# Side-chain swaps in a nanobody against a DUF4279 domain

The target, a DUF4279 domain-containing protein from Gammaproteobacteria: MNQSDNSVFTIYREGYFDFEEISQTLKMVPDKATVATDKAKNTCWKLLSSNKDCHLEEQLEYWIVLLLPKSNELRELKENGWIIELDCLVQSDEGSAVVNLEPKLLQELSKLHVALTIRMWA

The starting binder, a 118-residue nanobody: QVQLVESGGGLVQAGGSLRLSCVVSGSYDNVLRMGWYRQAPGKQRELVAAIRFTGRTNYVDSVKGRFTISKDNAKKTVYLQMNSLKPEDTADYFCNLVKAIYPPESVWGQGTQVTVSS

This is the structural model for those sequences.
Amino acid sequence: MNQSDNSVFTIYREGYFDFEEISQTLKMVPDKATVATDKAKNTCWKLLSSNKDCHLEEQLEYWIVLLLPKSNELRELKENGWIIELDCLVQSDEGSAVVNLEPKLLQELSKLHVALTIRMWA
Amino acid sequence: QVQLVESGGGLVQAGGSLRLSCVVSGSYDNVLRMGWYRQAPGKQRELVAAIRFTGRTNYVDSVKGRFTISKDNAKKTVYLQMNSLKPEDTADYFCNLVKAIYPPESVWGQGTQVTVSS
């Protein structure tokens, strides 16, 4: 079975906003950032996964360890109207895919207070 | 800035035991996983054991049931308990640490020699 997993840490908000607020608050440079347009209504700030060779579970561990120390900063961004999520894509050539979220992982993930979105293509 | 210092290597007879230690100097924040690798003369470096931030462990088949990886976060130390040692376990053993910064960073120790005599 060939399964390809990808995750993107995404901060977004509908409307025309300065995404440099996010960069300054987190002290990070995004991989992609865009301001809303007439065609795409969201201003977005994104970090791409650098460990796509791993299943989603290990990618989520990376995001947890990276982002937990920034919990206060993430809360500030949310209070200012930003929506924060981990946007995940799970793909399989063979009609099924497995994502195993063990209790310890779920417990740590919940501490981020960010949405987890999983999109599946099989 | 992170440095890894291994200790506990040495000469031991087959069937014996050793405990390797790897002490982290500097920041211990953002540690995603730690592990032990080994390299015998003329061979490629191979993973021996790893421990992830959740505590989940994995081992190469040749050491399962004989070696145990563990950590002590208060001491910033990872251990490799090696039991029932065999001559084929003879190698330089290296500690590895992966930090979940952006992008991730891998740090290596200088290594500690383990020699298992017949």

The site centred on a target helix carrying acidic E58 and E61 alongside Y62, I64, V65 and L66. Strand residues D31, L47 and L48 lay on one flank, and E102, K104 and E108 on the other. The nanobody's CDR1 and CDR2 met the helix, while CDR3 reached across to the strands. Both chains are numbered sequentially, without an antibody numbering scheme.

Every structure and ranking here came from prediction, and nothing was measured. Each candidate was built on the running best and compared with it, and all swaps were in the nanobody.

## V31T

V31 in CDR1 only grazed the target's V65. With threonine there, the candidate ranked about level with the start and was not kept. T31 was just as peripheral, and the loss of a hydrogen bond from the binder's N30 to the V65 backbone had no evident cost.

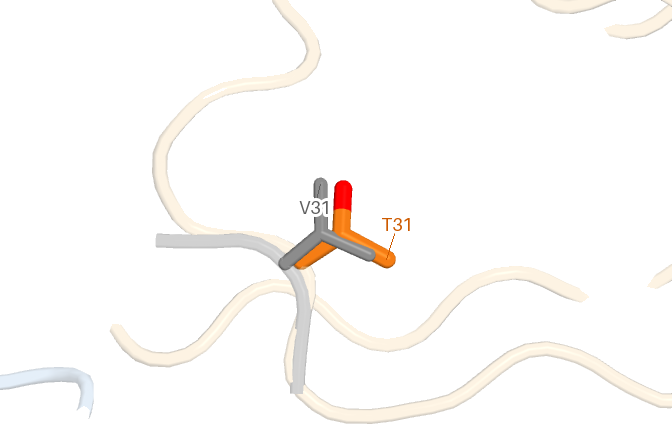
V31T, with no target residue near enough to draw; close-ups show the old side chain in gray, the new in orange and target residues in blue. Here and below, any dashes link polar atoms that lie close in one sampled model; the text follows the consensus of the predictions, so the two can differ.

## F53G and P104T

F53 in CDR2 lay against the target's E61, I64, V65 and E108, and P104 in CDR3 against S50 and Y62. Replacing both sent the candidate far lower. No reliable docking emerged. Losing a broad aromatic surface or a loop-stiffening proline could each explain that.

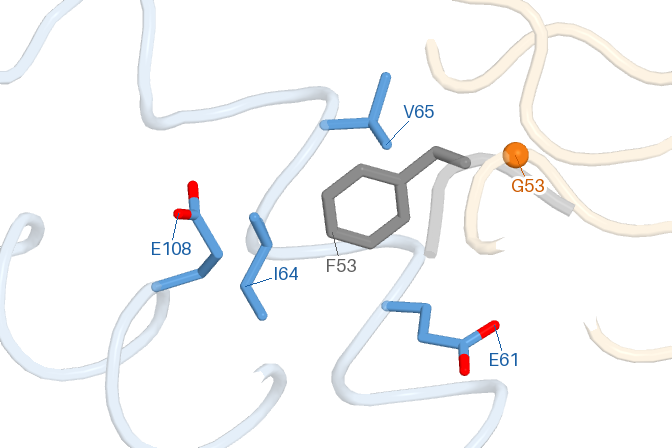
F53G beside the target's E61, I64, V65 and E108.

## R52L

R52 in CDR2 rested on the target's E58 and E61 and formed salt bridges with both. The leucine candidate ranked higher and became the running best.

L52 still covered both glutamates, presumably along their aliphatic stems. The binder's R33 now paired with E58, and the backbones of F53 and T54 hydrogen-bonded to E61, although F53 lost its packing against E61 and I64. The arginine had probably been occupying carboxylates that its neighbours could serve better.

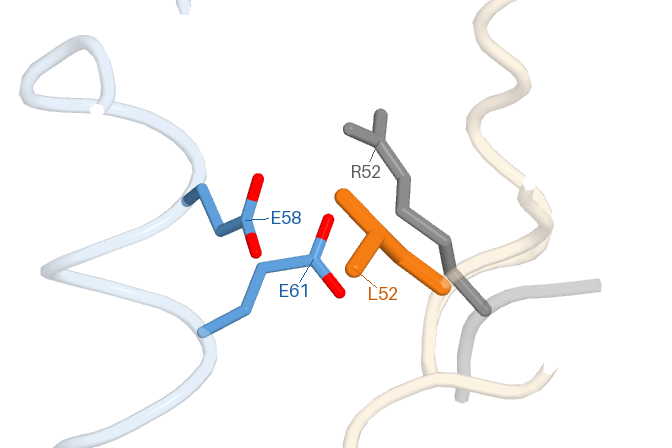
R52L with the target's E58 and E61.

## T54G

T54 in CDR2 hydrogen-bonded to the target's E61 through both backbone and side chain, and fitted against E61, K104 and L105. Glycine ranked far lower. The complex could not be placed with confidence, suggesting that threonine's hydroxyl and compact branch anchored this loop.

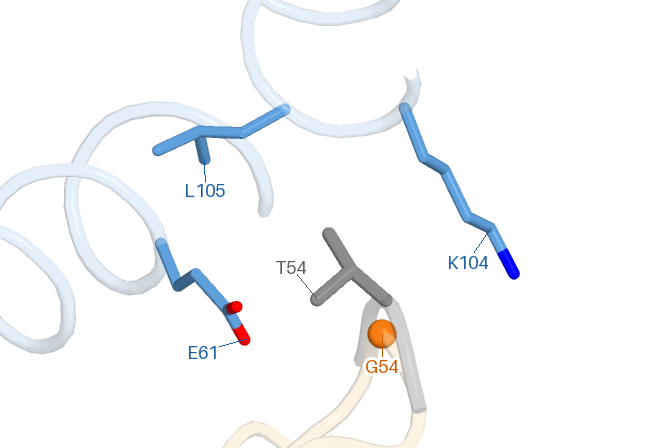
T54G near the target's E61, K104 and L105.

## I101K

I101 in CDR3 engaged the target's Y62 through a backbone hydrogen bond. Lysine left the ranking essentially unchanged and was not adopted. The bond survived and the binder's F53 regained I64. The side chain at 101 seemed to matter little, as expected for a main-chain contact.

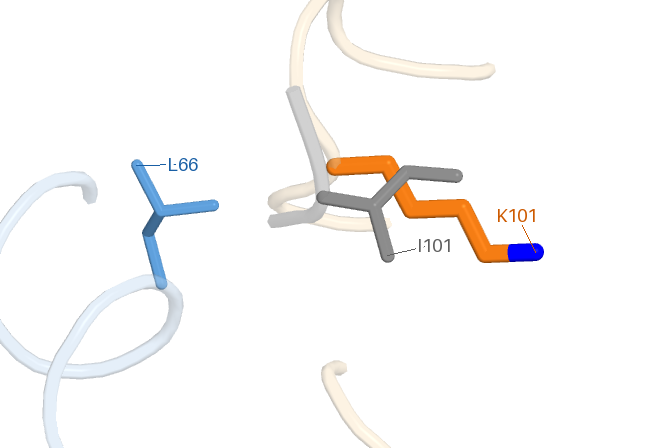
I101K with the target's L66.

## L32Y

L32 in CDR1 sat against the target's E61 and Y62. Tyrosine moved the candidate higher, and it took over as the running best.

Y32 kept both contacts, extended to V65 and hydrogen-bonded to the target's N51. The binder's F53 also picked up I64, and A100 picked up L66. The larger ring likely filled the space over the helix more completely.

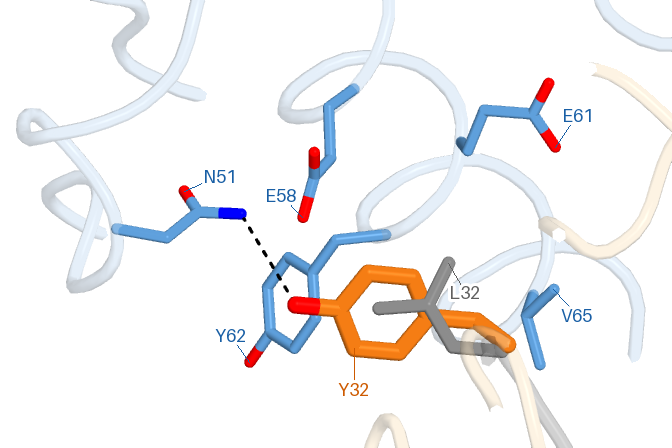
L32Y among the target's N51, E58, E61, Y62 and V65.

## L52S and I101T

L52 covered the target's E58 and E61, while I101 made its backbone bond to Y62. This pair ranked lower and was dropped. S52 traded its packing for a hydrogen bond to E61, and T101 held the backbone bond. The lost cover at 52 was the likelier cause, though the swaps were not separated.

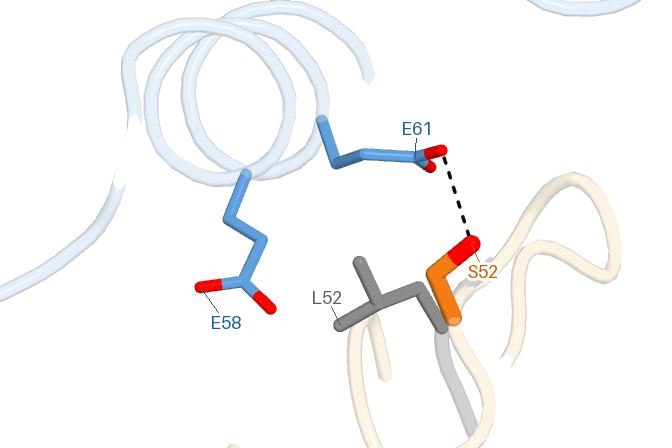
L52S with the target's E58 and E61.

## T54H and P104G

T54 tied CDR2 to the target's E61, K104 and L105, and P104 leaned on S50 and Y62. Together the swaps ranked far lower. Prediction found no convincing arrangement. Histidine may have crowded one loop, glycine may have loosened the other, or both.

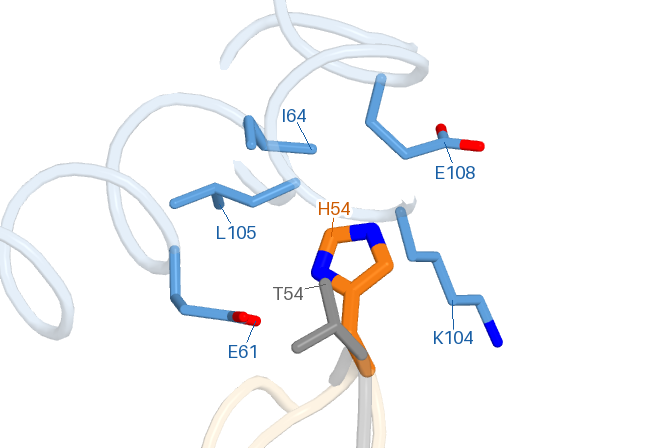
T54H amid the target's E61, I64, K104, L105 and E108.

## F53L and I101G

F53 spanned the target's I64, V65 and E108 and bonded to E61 through its backbone, as I101 did to Y62. The candidate fell far lower in the ranking.

Both backbone bonds remained, but L53 no longer reached E108. The binder's Y32 also lost its packing on E61, and Y102 its packing on D31 and L66. A smaller anchor in CDR2 or a more flexible CDR3 could have slackened the fit.

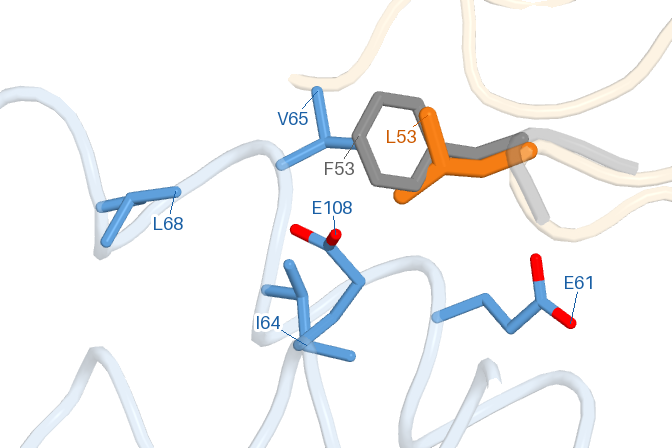
F53L with the target's E61, I64, V65, L68 and E108.

## Y32L and A100Y

Y32 contacted the target's N51, E61, Y62 and V65, and A100 in CDR3 nestled against Y62, V65 and L66. This combination ranked far lower. It gave no trustworthy complex. Leucine at 32 had docked in earlier designs, so suspicion fell on forcing a tyrosine into alanine's small space, though that swap was never tried alone.

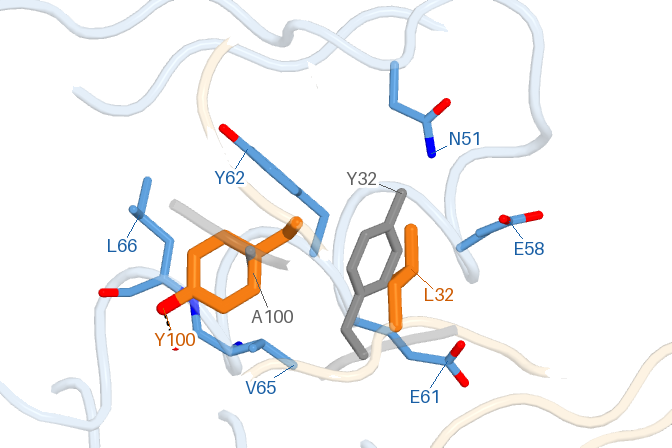
A100Y and Y32L around the target's N51, E58, E61, Y62, V65 and L66.

## Y102E and P104A

Y102 in CDR3 lay against the target's M28, D31, L47 and L66, hydrogen-bonding to D31 and the L48 backbone. P104 met S50 and Y62. The double swap ranked lower.

E102 of the binder hydrogen-bonded to Y62 but gave up the tyrosine's contacts and put a negative charge close to D31. A104 only skimmed the proline's partners. Repulsion and thinner packing may both have contributed.

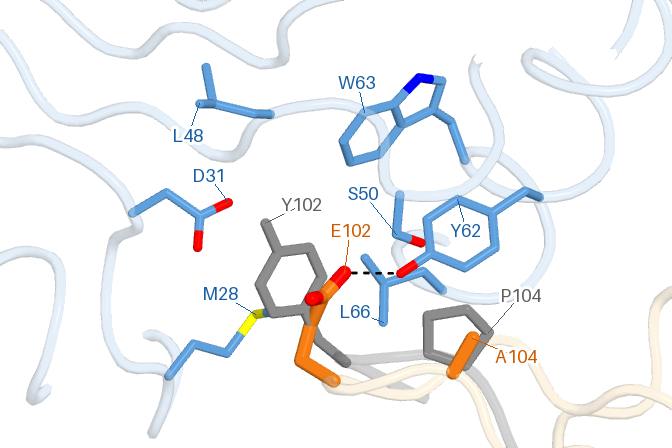
Y102E and P104A with the target's M28, D31, L48, S50, Y62, W63 and L66.

## T54H

Here histidine alone replaced T54, the partner of the target's E61, K104 and L105. The candidate ranked far lower.

H54 kept both hydrogen bonds to E61, but touched E108 in place of K104 and L105. Next door, the binder's F53 lost I64, E108 and its backbone bond to E61. With glycine also poorly tolerated, this position appeared to demand threonine's size and shape as well as its polarity.

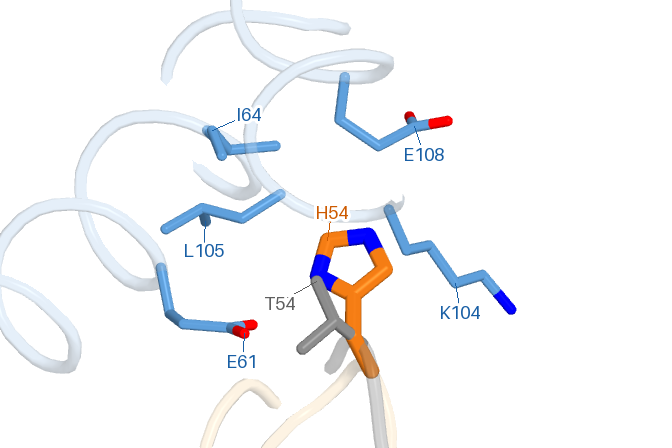
T54H alone, with the target's E61, I64, K104, L105 and E108.

## V31R

V31 still made only glancing contact with the target's V65. Arginine ranked lower.

R31 packed against V65 and formed a salt bridge with E108, and a few new contacts appeared elsewhere. However, the binder's Y32 came off E61 and Y62, and A100 off L66. The peripheral ion pair seemed to shift the nanobody at the expense of its central packing.

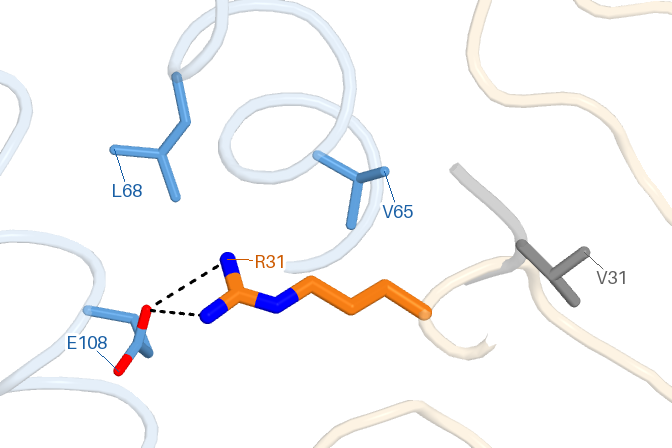
V31R with the target's V65, L68 and E108, the old binder superposed on the new pose.

## I101T and Y102R

I101 held its backbone bond to the target's Y62, and Y102 bridged M28, D31, L47, L48 and L66. The candidate ranked higher, and both swaps passed into the running best.

T101 preserved the backbone bond. R102 lost M28 but kept L47, L66 and the bond to the L48 backbone, while forming a salt bridge with D31 and a hydrogen bond to Y62. The binder's F53 also reached L68. Arginine's long stem and positive tip plausibly suited this partly greasy, partly acidic spot, but neither swap was tested alone.

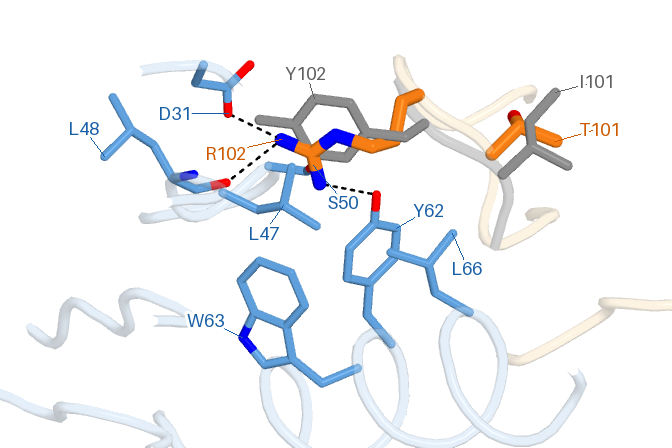
Y102R and I101T with the target's D31, L47, L48, S50, Y62, W63 and L66.

## L52F

L52 lay across the target's E58 and E61. Phenylalanine ranked much the same, so leucine stayed. F52 covered the same two residues, suggesting that either bulky nonpolar group would serve.

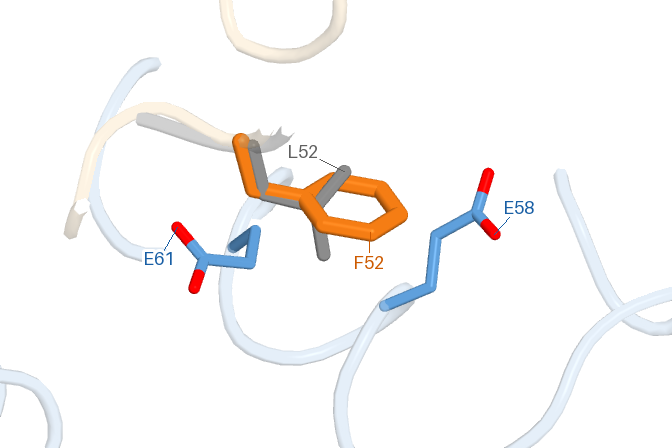
L52F over the target's E58 and E61.

## R33K

R33 in CDR1 formed a salt bridge with the target's E58. Lysine made no real difference to the ranking and was not retained. K33 kept the bridge and also packed against E58, so the two cations appeared interchangeable.

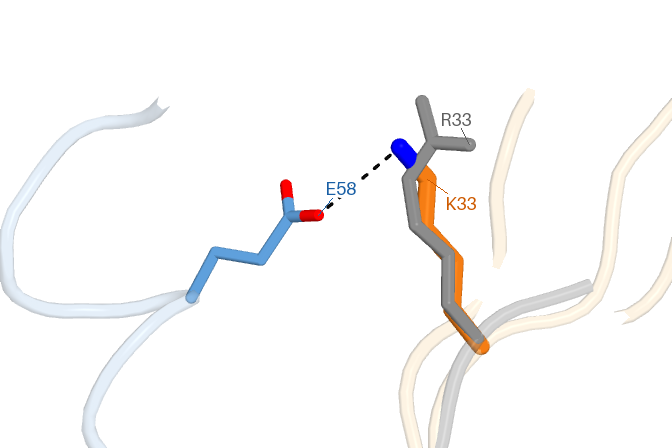
R33K facing the target's E58.

## N30S

N30 in CDR1 now just brushed the target's V65. The serine candidate ranked on a par with the running best, which stood. S30 was equally marginal, consistent with a position at the rim.

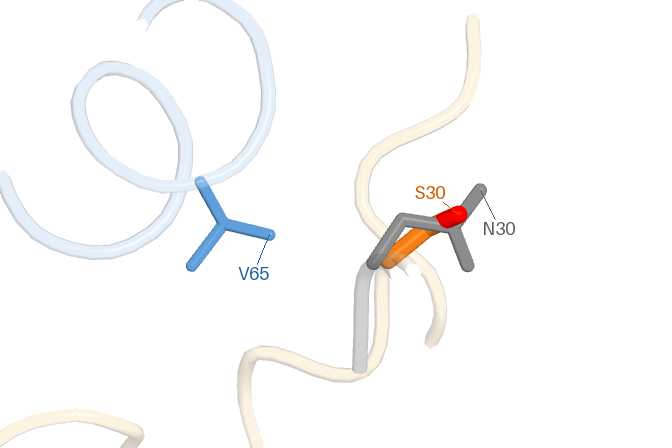
N30S near the target's V65.

## N30F

The same N30, lightly touching the target's V65, was next replaced by phenylalanine. The ranking again held steady, and asparagine remained. F30 packed against V65, L66 and P69, so the contacts did not explain the lack of gain.

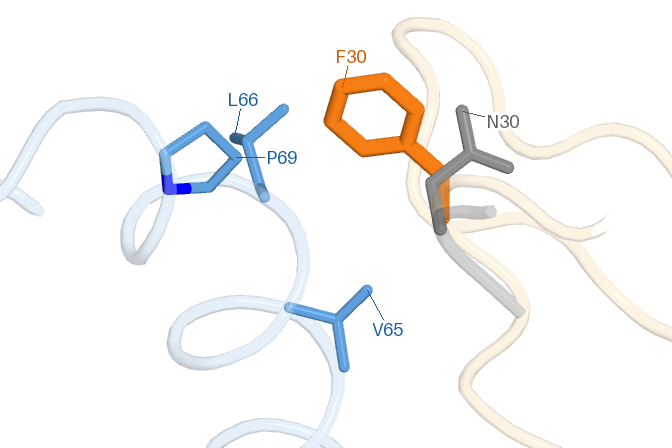
N30F with the target's V65, L66 and P69.

## Y32R

In the running best, Y32 lay against the target's E61, Y62 and V65, though its bond to N51 had gone. Arginine ranked far lower.

R32 gained a salt bridge with E58 and kept Y62 and V65, but left E61, and the binder's T101 lost its backbone bond to Y62. A flexible cation was probably a poor substitute for a ring at the centre, particularly with R33 already serving E58.

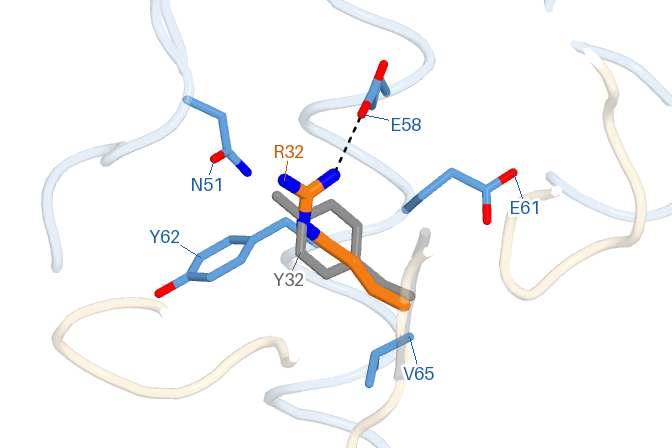
Y32R among the target's N51, E58, E61, Y62 and V65.

## The resulting nanobody

The best design overall carried L32Y, R52L, I101T and Y102R: QVQLVESGGGLVQAGGSLRLSCVVSGSYDNVYRMGWYRQAPGKQRELVAAILFTGRTNYVDSVKGRFTISKDNAKKTVYLQMNSLKPEDTADYFCNLVKATRPPESVWGQGTQVTVSS

It ranked far higher than the start, and its interface was predicted with confidence.

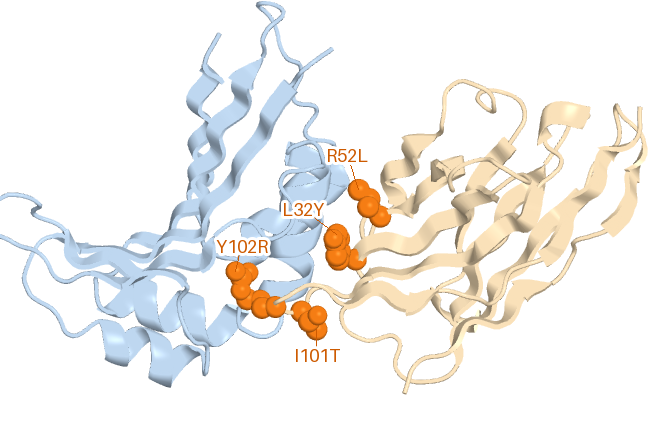
The whole final complex, with the target pale blue, the binder pale orange and side chains that differ from the start as orange spheres.

## What this target wants

The predictions favoured close packing over the target helix from E58 to L66. On the binder, that meant tyrosine at 32, leucine or phenylalanine at 52, and threonine at 54 bonding to the target's E61. The best design also kept F53, a small A100 and P104, although these were only ever changed in pairs.

Positive charge was favoured at particular places: arginine or lysine at binder position 33 for the target's E58 and, with less certainty, arginine at 102 for D31. The binder's R56, never varied, paired with the target's E102. Position 101 worked through its backbone and accepted isoleucine, lysine or threonine, and position 30 was similarly tolerant.

The models argued against glycine or histidine at 54 and, from paired swaps only, against shrinking 52, 53 or 104, enlarging 100 or placing an acid near the target's D31. They also argued against adding arginine simply because the site is acidic: at binder positions 31, 32 and 52 it made salt bridges, yet each time an uncharged residue ranked higher.